Notes on a designed minibinder and a ribosomal protein surface

Target, 50S ribosomal protein L7 from Gemmatimonadota (possibly one domain of it): MTAVPGKRQGDHPPRAATVRAFLELLGLSRRAGALVSGTHAVRAAVQEGSVHRAILAADAAQGQRGKLIPLLDARRIPYYIGFTREELGAATGRSPVSAVGLTNRALAERAGQLLMSITPESR
Binder, the starting minibinder: SEEERILSELEEVLKNERRFRSLARFAKVFAKVFGFDQDEIERELKEAKKKGDPERAFRAFRKFESKVGEEEFEEILLNFLEKVLKEQ

Predicted starting complex, target first:
């Protein structure tokens, strides 16, 4: 099956709308007390076993991701590398942040569904 | 029980216009994120506020349980309500 313009019509939401829904999920999670923000806070919450999915900013410093990725891998916690620090901060009403962690299982599962639906699109 | 806490906190939120608007906005975003009808949940919450009926408001929120799970949903709602009640 090749990517034909007609096959995408009506079957999937636009990537931009899915990205917006995901970023709104982060804001919702923050307001519901289900989000930890910042590399240190995420690392601590992963060690406590309270994180079910992490998002790491694509422009985070290598040292920031280096503090998290081995731990996430060891604990088999799914994570996504994407968005900028500014986007993650803005989605949660805060300053730029290198990582966030989702601490409610249902919100983490929904986040994963939305992230799986995000695909690169040309302009 | 968690249900009794939720109902008590909903009753307080329904009495205050600023807090109710925060709840309604939260509910619409929740509905959008999980693929439920935003306008329907807003209408149901407005009716609950008009009647001072926290049980009606809670029933409107319980529609999300099919996608979220009862325990996870009640945790989300309770945490949100407690944060709203702490804010000025």
């Amino acid at each position: 099956m090749t990517a034909v313009p007609g096959k995408r019509q009506g079957d999937h939401p636009p990537r931009a709308a899915t990205v917006r829904a995901f970023l709104e999920l982060l804001g919702l999670s923050r307001r519901a007390g289900a989000l930890v923000s910042g590399t240190h806070a995420v690392r601590a919450a992963v060690q406590e076993g309270s994180v079910h999915r992490a998002i790491l900013a694509a422009d985070a410093a290598q040292g920031q991701r280096g503090k998290l990725i081995p731990l996430l891998d060891a604990r088999r916690i799914p994570y996504y590398i994407g968005f900028t620090r500014e986007e993650l901060g803005a989605a949660t009403g805060r300053s730029p942040v290198s990582a966030v962690g989702l601490t409610n299982r249902a919100l983490a599962e929904r986040a994963g569904q939305l992230l799986m639906s995000i695909t690169p699109e040309s302009r | 029980s968690e249900e009794e806490r939720i109902l008590s906190e909903l009753e307080e939120v329904l009495k205050n216009e600023r807090r109710f608007r925060s709840l309604a906005r939260f509910a619409k975003v929740f509905a959008k994120v999980f693929g439920f009808d935003q306008d329907e949940i807003e209408r149901e919450l407005k009716e609950a506020k008009k009647k001072g009926d926290p049980e009606r408001a809670f029933r409107a929120f319980r529609k999300f349980e099919s996608k979220v799970g009862e325990e996870e949903f009640e945790e989300i709602l309770l945490n949100f309500l407690e944060k709203v009640l702490k804010e000025q």

The target is a protein of the large ribosomal subunit. The patch that concerns us is mostly helical: Arg20, Ala21, Glu24, Leu25, Leu28, Arg30, Arg31 and Ala32 on one stretch, and Arg105, Ala106, Leu107, Arg110 and Leu114 on another, with Gly33 and Asn104 in loops. It mixes small greasy surfaces with many arginines, and Glu24 is its only acid.

The binder meets this patch mainly with helices 2 and 5. From helix 2, Phe26 and Phe30 rest on target Leu28, Lys32 forms a salt bridge with Glu24, Val33 sits against Glu24 and Leu25, and Phe34 covers Leu107 and Arg110. Helix 4 adds Val68, against Ala106. From helix 5, Glu72 lies near Asn104, Arg105 and Ala106, Ile76 touches Asn104 and Leu107, Asn79 meets Ala32, Phe80 lies on Arg31, and Lys83 reaches Arg30.

Each round makes one substitution in the binder and compares the result with the template, meaning the best design so far. Structures and outcomes alike are computed by a prediction model, not measured, and real binding may differ.

In the first round, Lys83 near the end of helix 5 is replaced. Given K83N, the model would expect binding that is improved, and the substitution enters the template. The lysine side chain hydrogen-bonds to the backbone of target Arg30, but its positive charge also sits close to that arginine. Asn83 hydrogen-bonds to the backbone of Arg31 instead. A likely reason for the gain is that a neutral side chain keeps a hydrogen bond without the charge repulsion.

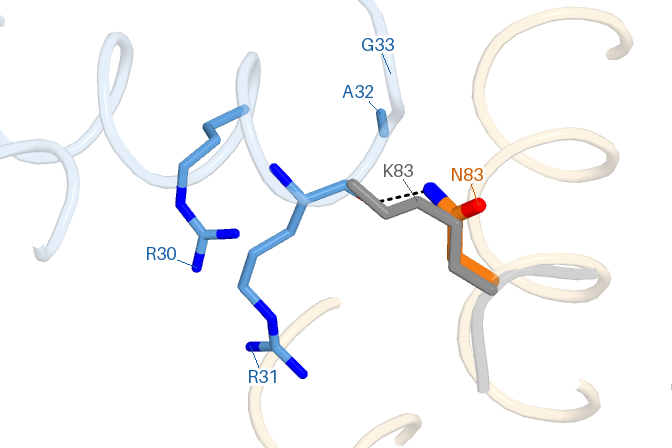
Close-up of K83N, with the old side chain in gray, the new one in orange, and target residues Arg30, Arg31, Ala32 and Gly33 in blue. The close-ups each come from a single predicted structure, whose polar contacts are dashed; the discussion ignores those that don't recur across predictions.

The next round turns to Glu72, at the start of the interface on helix 5. Note on E72D: it is predicted to leave affinity for the target about as it is, so the template stays put. Both side chains rest on target Ala106. With Asp72 the model also shows a backbone hydrogen bond to Asn104, and Phe26 touches Ala32. The acid is kept and only shortened, which probably explains the small effect.

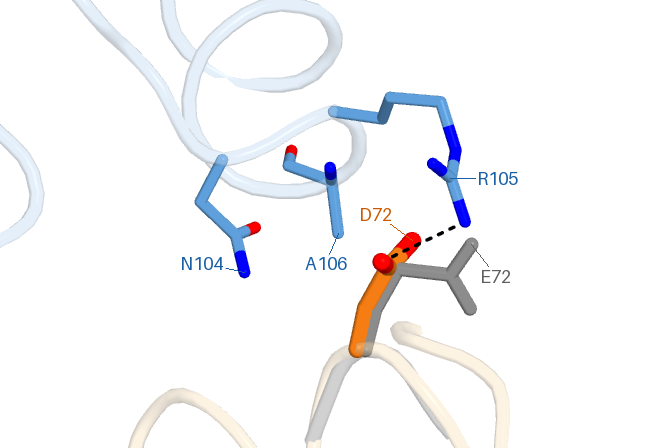
Close-up of E72D with target residues Asn104, Arg105 and Ala106.

Val68, the helix 4 contact, comes next. Within the binder, the V68A change is predicted to decrease its affinity for the target, and the template is kept. Valine sits snugly against target Ala106, whereas alanine scarcely reaches it. The loss fits a side chain that has become too small to cover this greasy spot.

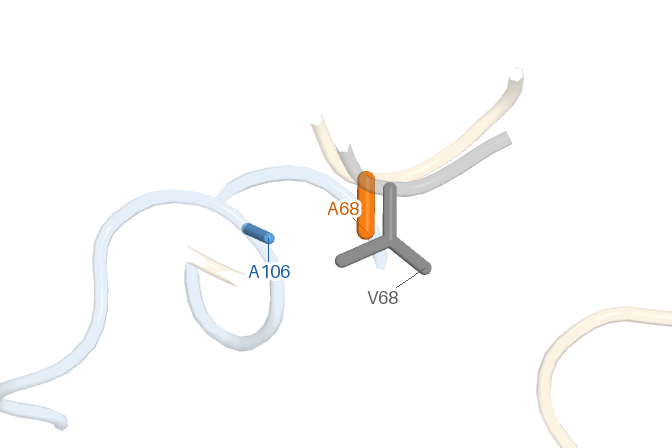
Close-up of V68A with target residue Ala106.

The same position is then made larger. The thing to know about V68L is that it greatly weakens the predicted interaction with the target, so Val68 remains. Leucine still lies against Ala106, and the listed contact is unchanged, so the contacts alone do not explain the size of the drop. One inference is that the extra bulk fits poorly in a space that suits valine.

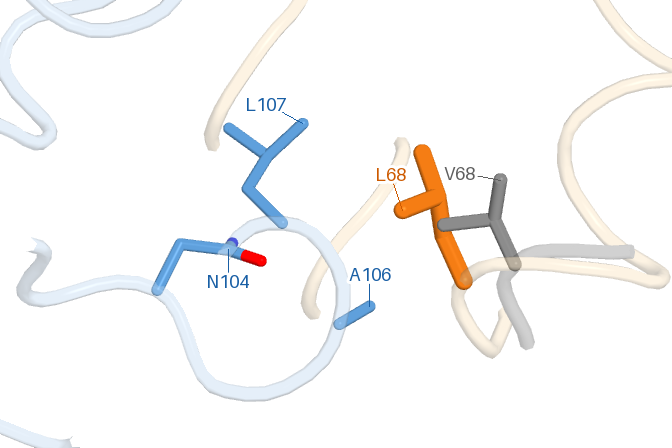
Close-up of V68L with target residues Asn104, Ala106 and Leu107.

Back at position 72, the acid gives way to a greasy side chain. Given E72L, the model would expect binding that is greatly diminished, and the template is unchanged. Glu72 rests on target Ala106, while Leu72 rests on Asn104. Leucine gives up the negative charge in a neighborhood that includes Arg105 and leans on a polar residue instead, a plausible reason for the loss.

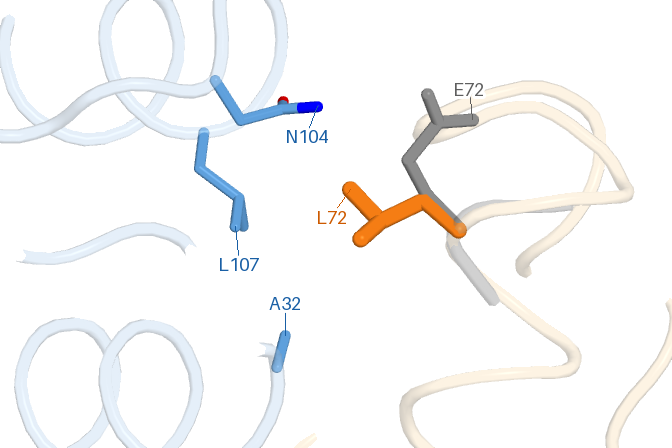
Close-up of E72L, the old binder laid onto the new pose, with target residues Ala32, Asn104 and Leu107.

The following round moves to Val29 on helix 2, which lies against target Glu24. Note on V29N: it is predicted to weaken affinity for the target by a large margin, and it is not carried forward. Asn29 loses the contact with Glu24 and only grazes Arg31. Asparagine is polar where valine is greasy, so the likely cost is a lost nonpolar contact with nothing firm in its place.

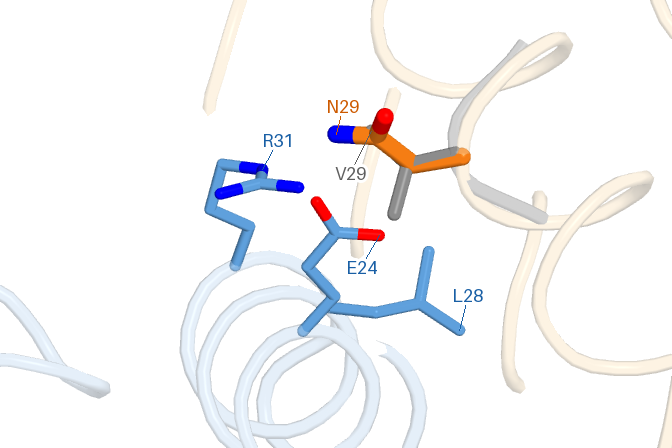
Close-up of V29N with target residues Glu24, Leu28 and Arg31.

Phe30, also on helix 2, is tested with a close relative. Within the binder, the F30Y change is predicted to decrease its affinity for the target, so phenylalanine stays. Both rings lie on target Leu28, and tyrosine differs only by a hydroxyl. That polar group probably sits badly beside a leucine, with no new hydrogen bond seen to repay it.

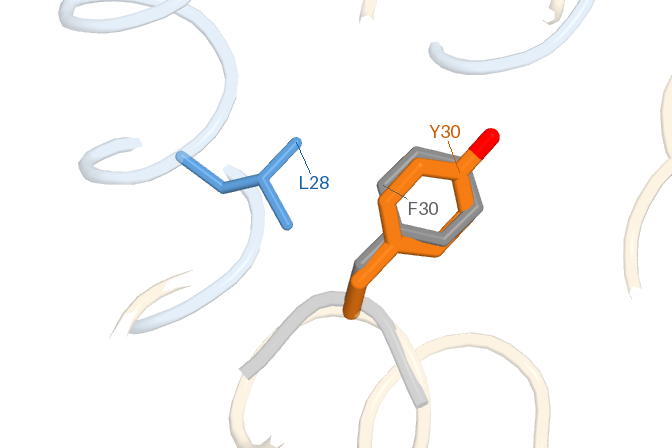
Close-up of F30Y with target residue Leu28.

One turn further along the helix, Phe34 gets the same treatment. The thing to know about F34Y is that it weakens the predicted interaction with the target, and the template holds. Tyr34 keeps both of the old contacts, Leu107 and Arg110. Elsewhere Phe26 gains Ala32 and Val33 loses Glu24. The added hydroxyl again seems a poor trade, though the contacts do not settle the matter.

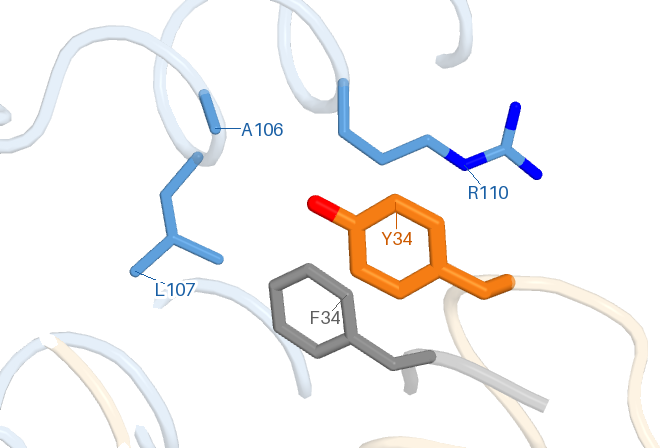
Close-up of F34Y with target residues Ala106, Leu107 and Arg110.

Arg25, at the edge of the site on helix 2, has its charge reversed. Given R25D, the model would expect binding that is diminished, and Arg25 is retained. Either side chain makes only marginal contact with target Arg31, and with Asp25 in place Phe26 gains contacts with Arg31 and Ala32. An acid near an arginine ought to help on charge alone, so this result goes unexplained by the contacts.

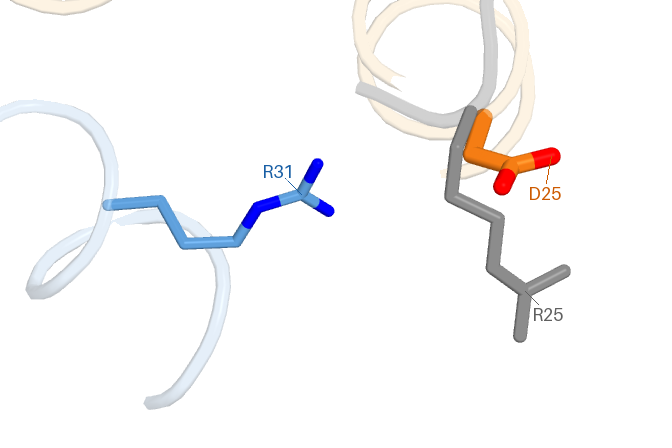
Close-up of R25D with target residue Arg31.

Position 72 returns with a longer, flexible greasy side chain. Note on E72M: it is predicted to weaken affinity for the target greatly, and the template does not change. As with leucine, the contact moves from target Ala106 to Asn104. Methionine is also uncharged, so the same inference applies: this spot near Arg105 favors a charged or polar group over a greasy one.

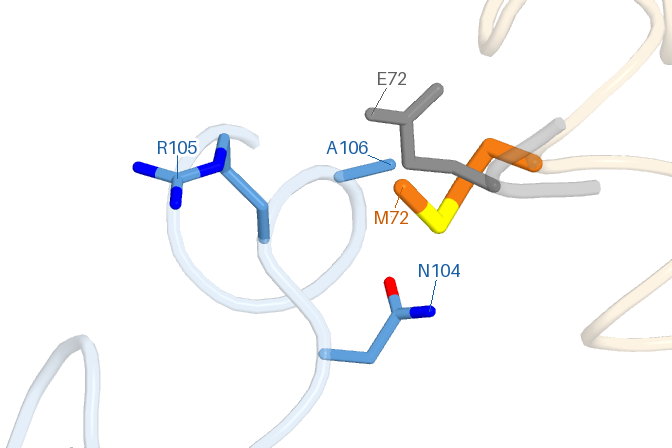
Close-up of E72M with target residues Asn104, Arg105 and Ala106.

Val33, in the middle of helix 2, is now enlarged. Within the binder, the V33F change is predicted to decrease its affinity for the target by a large margin, so valine stays. The backbone hydrogen bond to target Arg110 survives, and Phe33 touches Ala21, Glu24, Leu25 and Leu114, more residues than valine does. Around it, however, Lys32 loses its packing on Glu24, Phe34 swaps Arg110 for Ala106, and Glu72 leaves Ala106. The larger ring perhaps displaces its neighbors.

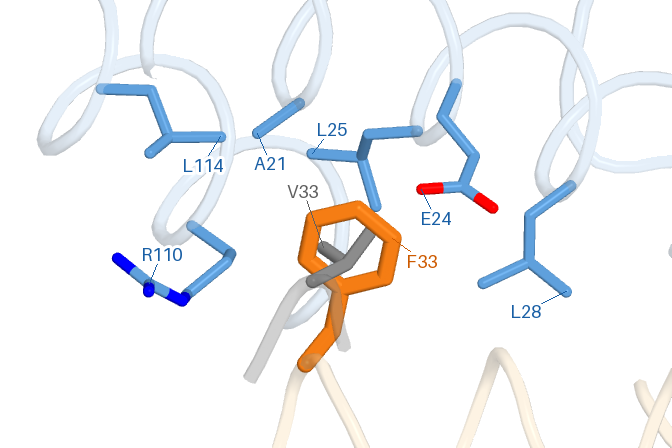
Close-up of V33F with target residues Ala21, Glu24, Leu25, Leu28, Arg110 and Leu114.

An aromatic ring is also tried at position 68. The thing to know about V68F is that it greatly weakens the predicted interaction with the target, and Val68 is kept. Phe68 covers Ala106 and adds Leu107, but Glu72 loses its contact with Ala106. As with leucine, the likely trouble is too much bulk for the space.

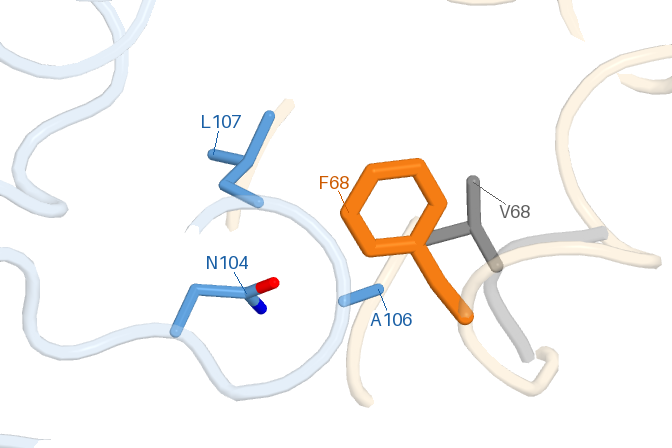
Close-up of V68F, the old binder laid onto the new pose, with target residues Asn104, Ala106 and Leu107.

Asn79 on helix 5 is next, cut back to no side chain at all. Given N79G, the model would expect binding that is improved, and the template now carries Gly79 alongside Asn83. The asparagine lies against target Ala32, which glycine hardly touches. In exchange Phe26 reaches Ala32 and Glu75 hydrogen-bonds to Asn104. Removing the side chain may make room for these contacts, although glycine usually makes a helix less stable.

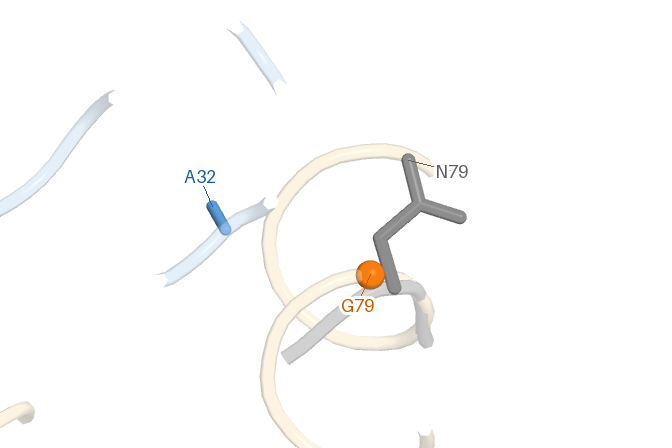
Close-up of N79G with target residue Ala32.

Against this updated template, Phe34 is swapped for an acid. Note on F34E: it is predicted to weaken affinity for the target greatly, so Phe34 remains. Glu34 keeps a contact with Arg110 but loses Leu107, while Phe80 gains Ala32. An opposite charge near Arg110 evidently does not make up, in the model, for the lost greasy surface.

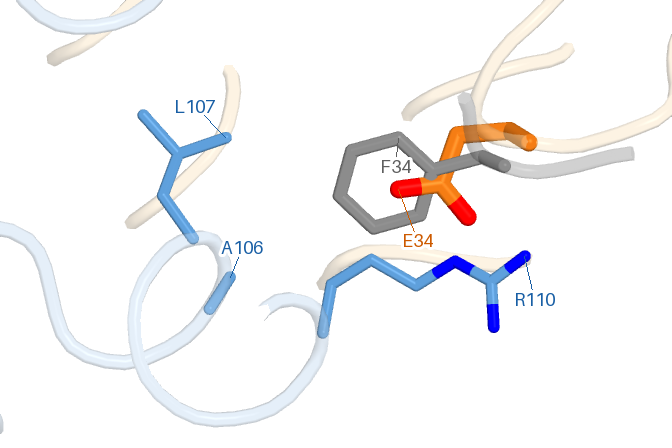
Close-up of F34E with target residues Ala106, Leu107 and Arg110.

Position 72 then receives a positive charge. Within the binder, the E72R change is predicted to decrease its affinity for the target, and it is set aside. The backbone hydrogen bond to Asn104 and the contact with Ala106 both persist. What changes is that Arg72 now sits close to target Arg105, and repulsion between like charges is the likely cost.

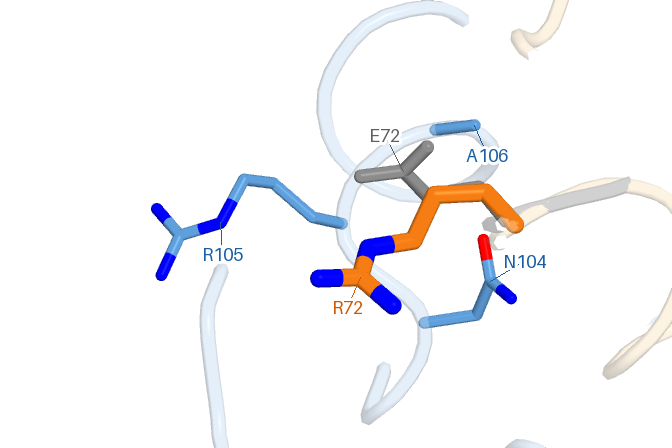
Close-up of E72R with target residues Asn104, Arg105 and Ala106.

The shorter acid is tested again, this time with Gly79 present. The thing to know about E72D is that it leaves the predicted interaction with the target about as it is, and the template keeps Glu72. Asp72 retains the backbone hydrogen bond to Asn104 and the contact with Ala106, though Glu75 loses its own bond to Asn104. Keeping the negative charge probably matters more than its reach.

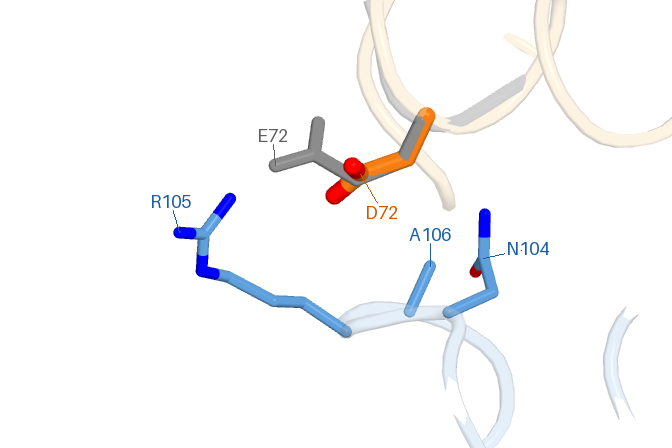
Close-up of E72D, in the template with Gly79, with target residues Asn104, Arg105 and Ala106.

Val33 is now replaced by a ring with a hydroxyl. Given V33Y, the model would expect binding that is greatly diminished, and valine stays. Tyr33 touches Ala21, gains a hydrogen bond to Glu24 and keeps the backbone bond to Arg110, yet it gives up Leu25, and Lys32 loses its packing on Glu24. As with phenylalanine, size is the likely problem.

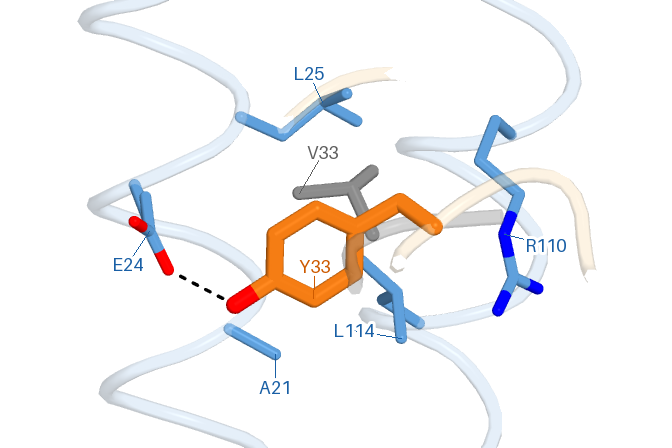
Close-up of V33Y with target residues Ala21, Glu24, Leu25, Arg110 and Leu114.

The best design is therefore the start plus K83N and N79G, and it is predicted to bind far better than the starting minibinder.

Best design: SEEERILSELEEVLKNERRFRSLARFAKVFAKVFGFDQDEIERELKEAKKKGDPERAFRAFRKFESKVGEEEFEEILLGFLENVLKEQ

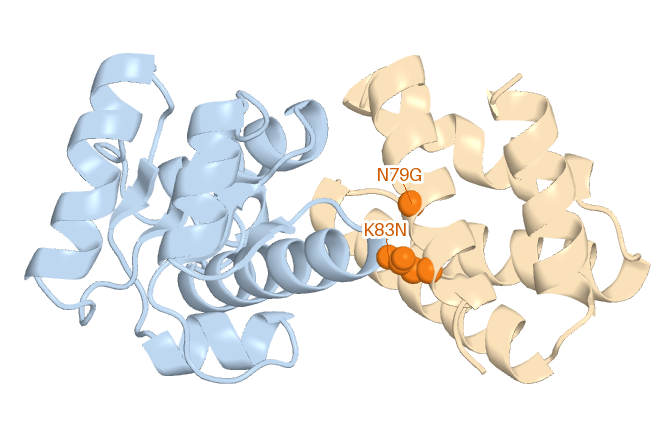
The whole complex, target in pale blue and binder in pale orange, with the side chains that differ from the start shown as orange spheres.

What does this target want from a binder? The predictions favor a greasy core on helix 2. Positions 30 and 34 call for phenylalanine, over Leu28 and over Leu107 with Arg110: a hydroxyl costs something at either, and an acid at 34 costs much more. Position 29 prefers valine to asparagine. Positions 33 and 68 want valine itself. Larger side chains fare badly at both, even when they touch more of the target, and alanine is too small at 68.

Near Arg105, position 72 favors an acid of either length; avoid greasy residues there, and arginine too. At 83, a neutral side chain that can hydrogen-bond to the target's backbone is preferred to lysine, and at 79 glycine is preferred to asparagine, though each rests on a single comparison. Arginine is better than aspartate at 25, for reasons that remain unclear. Phe26, Lys32, Glu75, Ile76 and Phe80 also contact the target in the final model, but no round changes them, so their importance is inferred only from position. The broad lesson is to match size and polarity to each spot, and not to count contacts as proof of a better fit.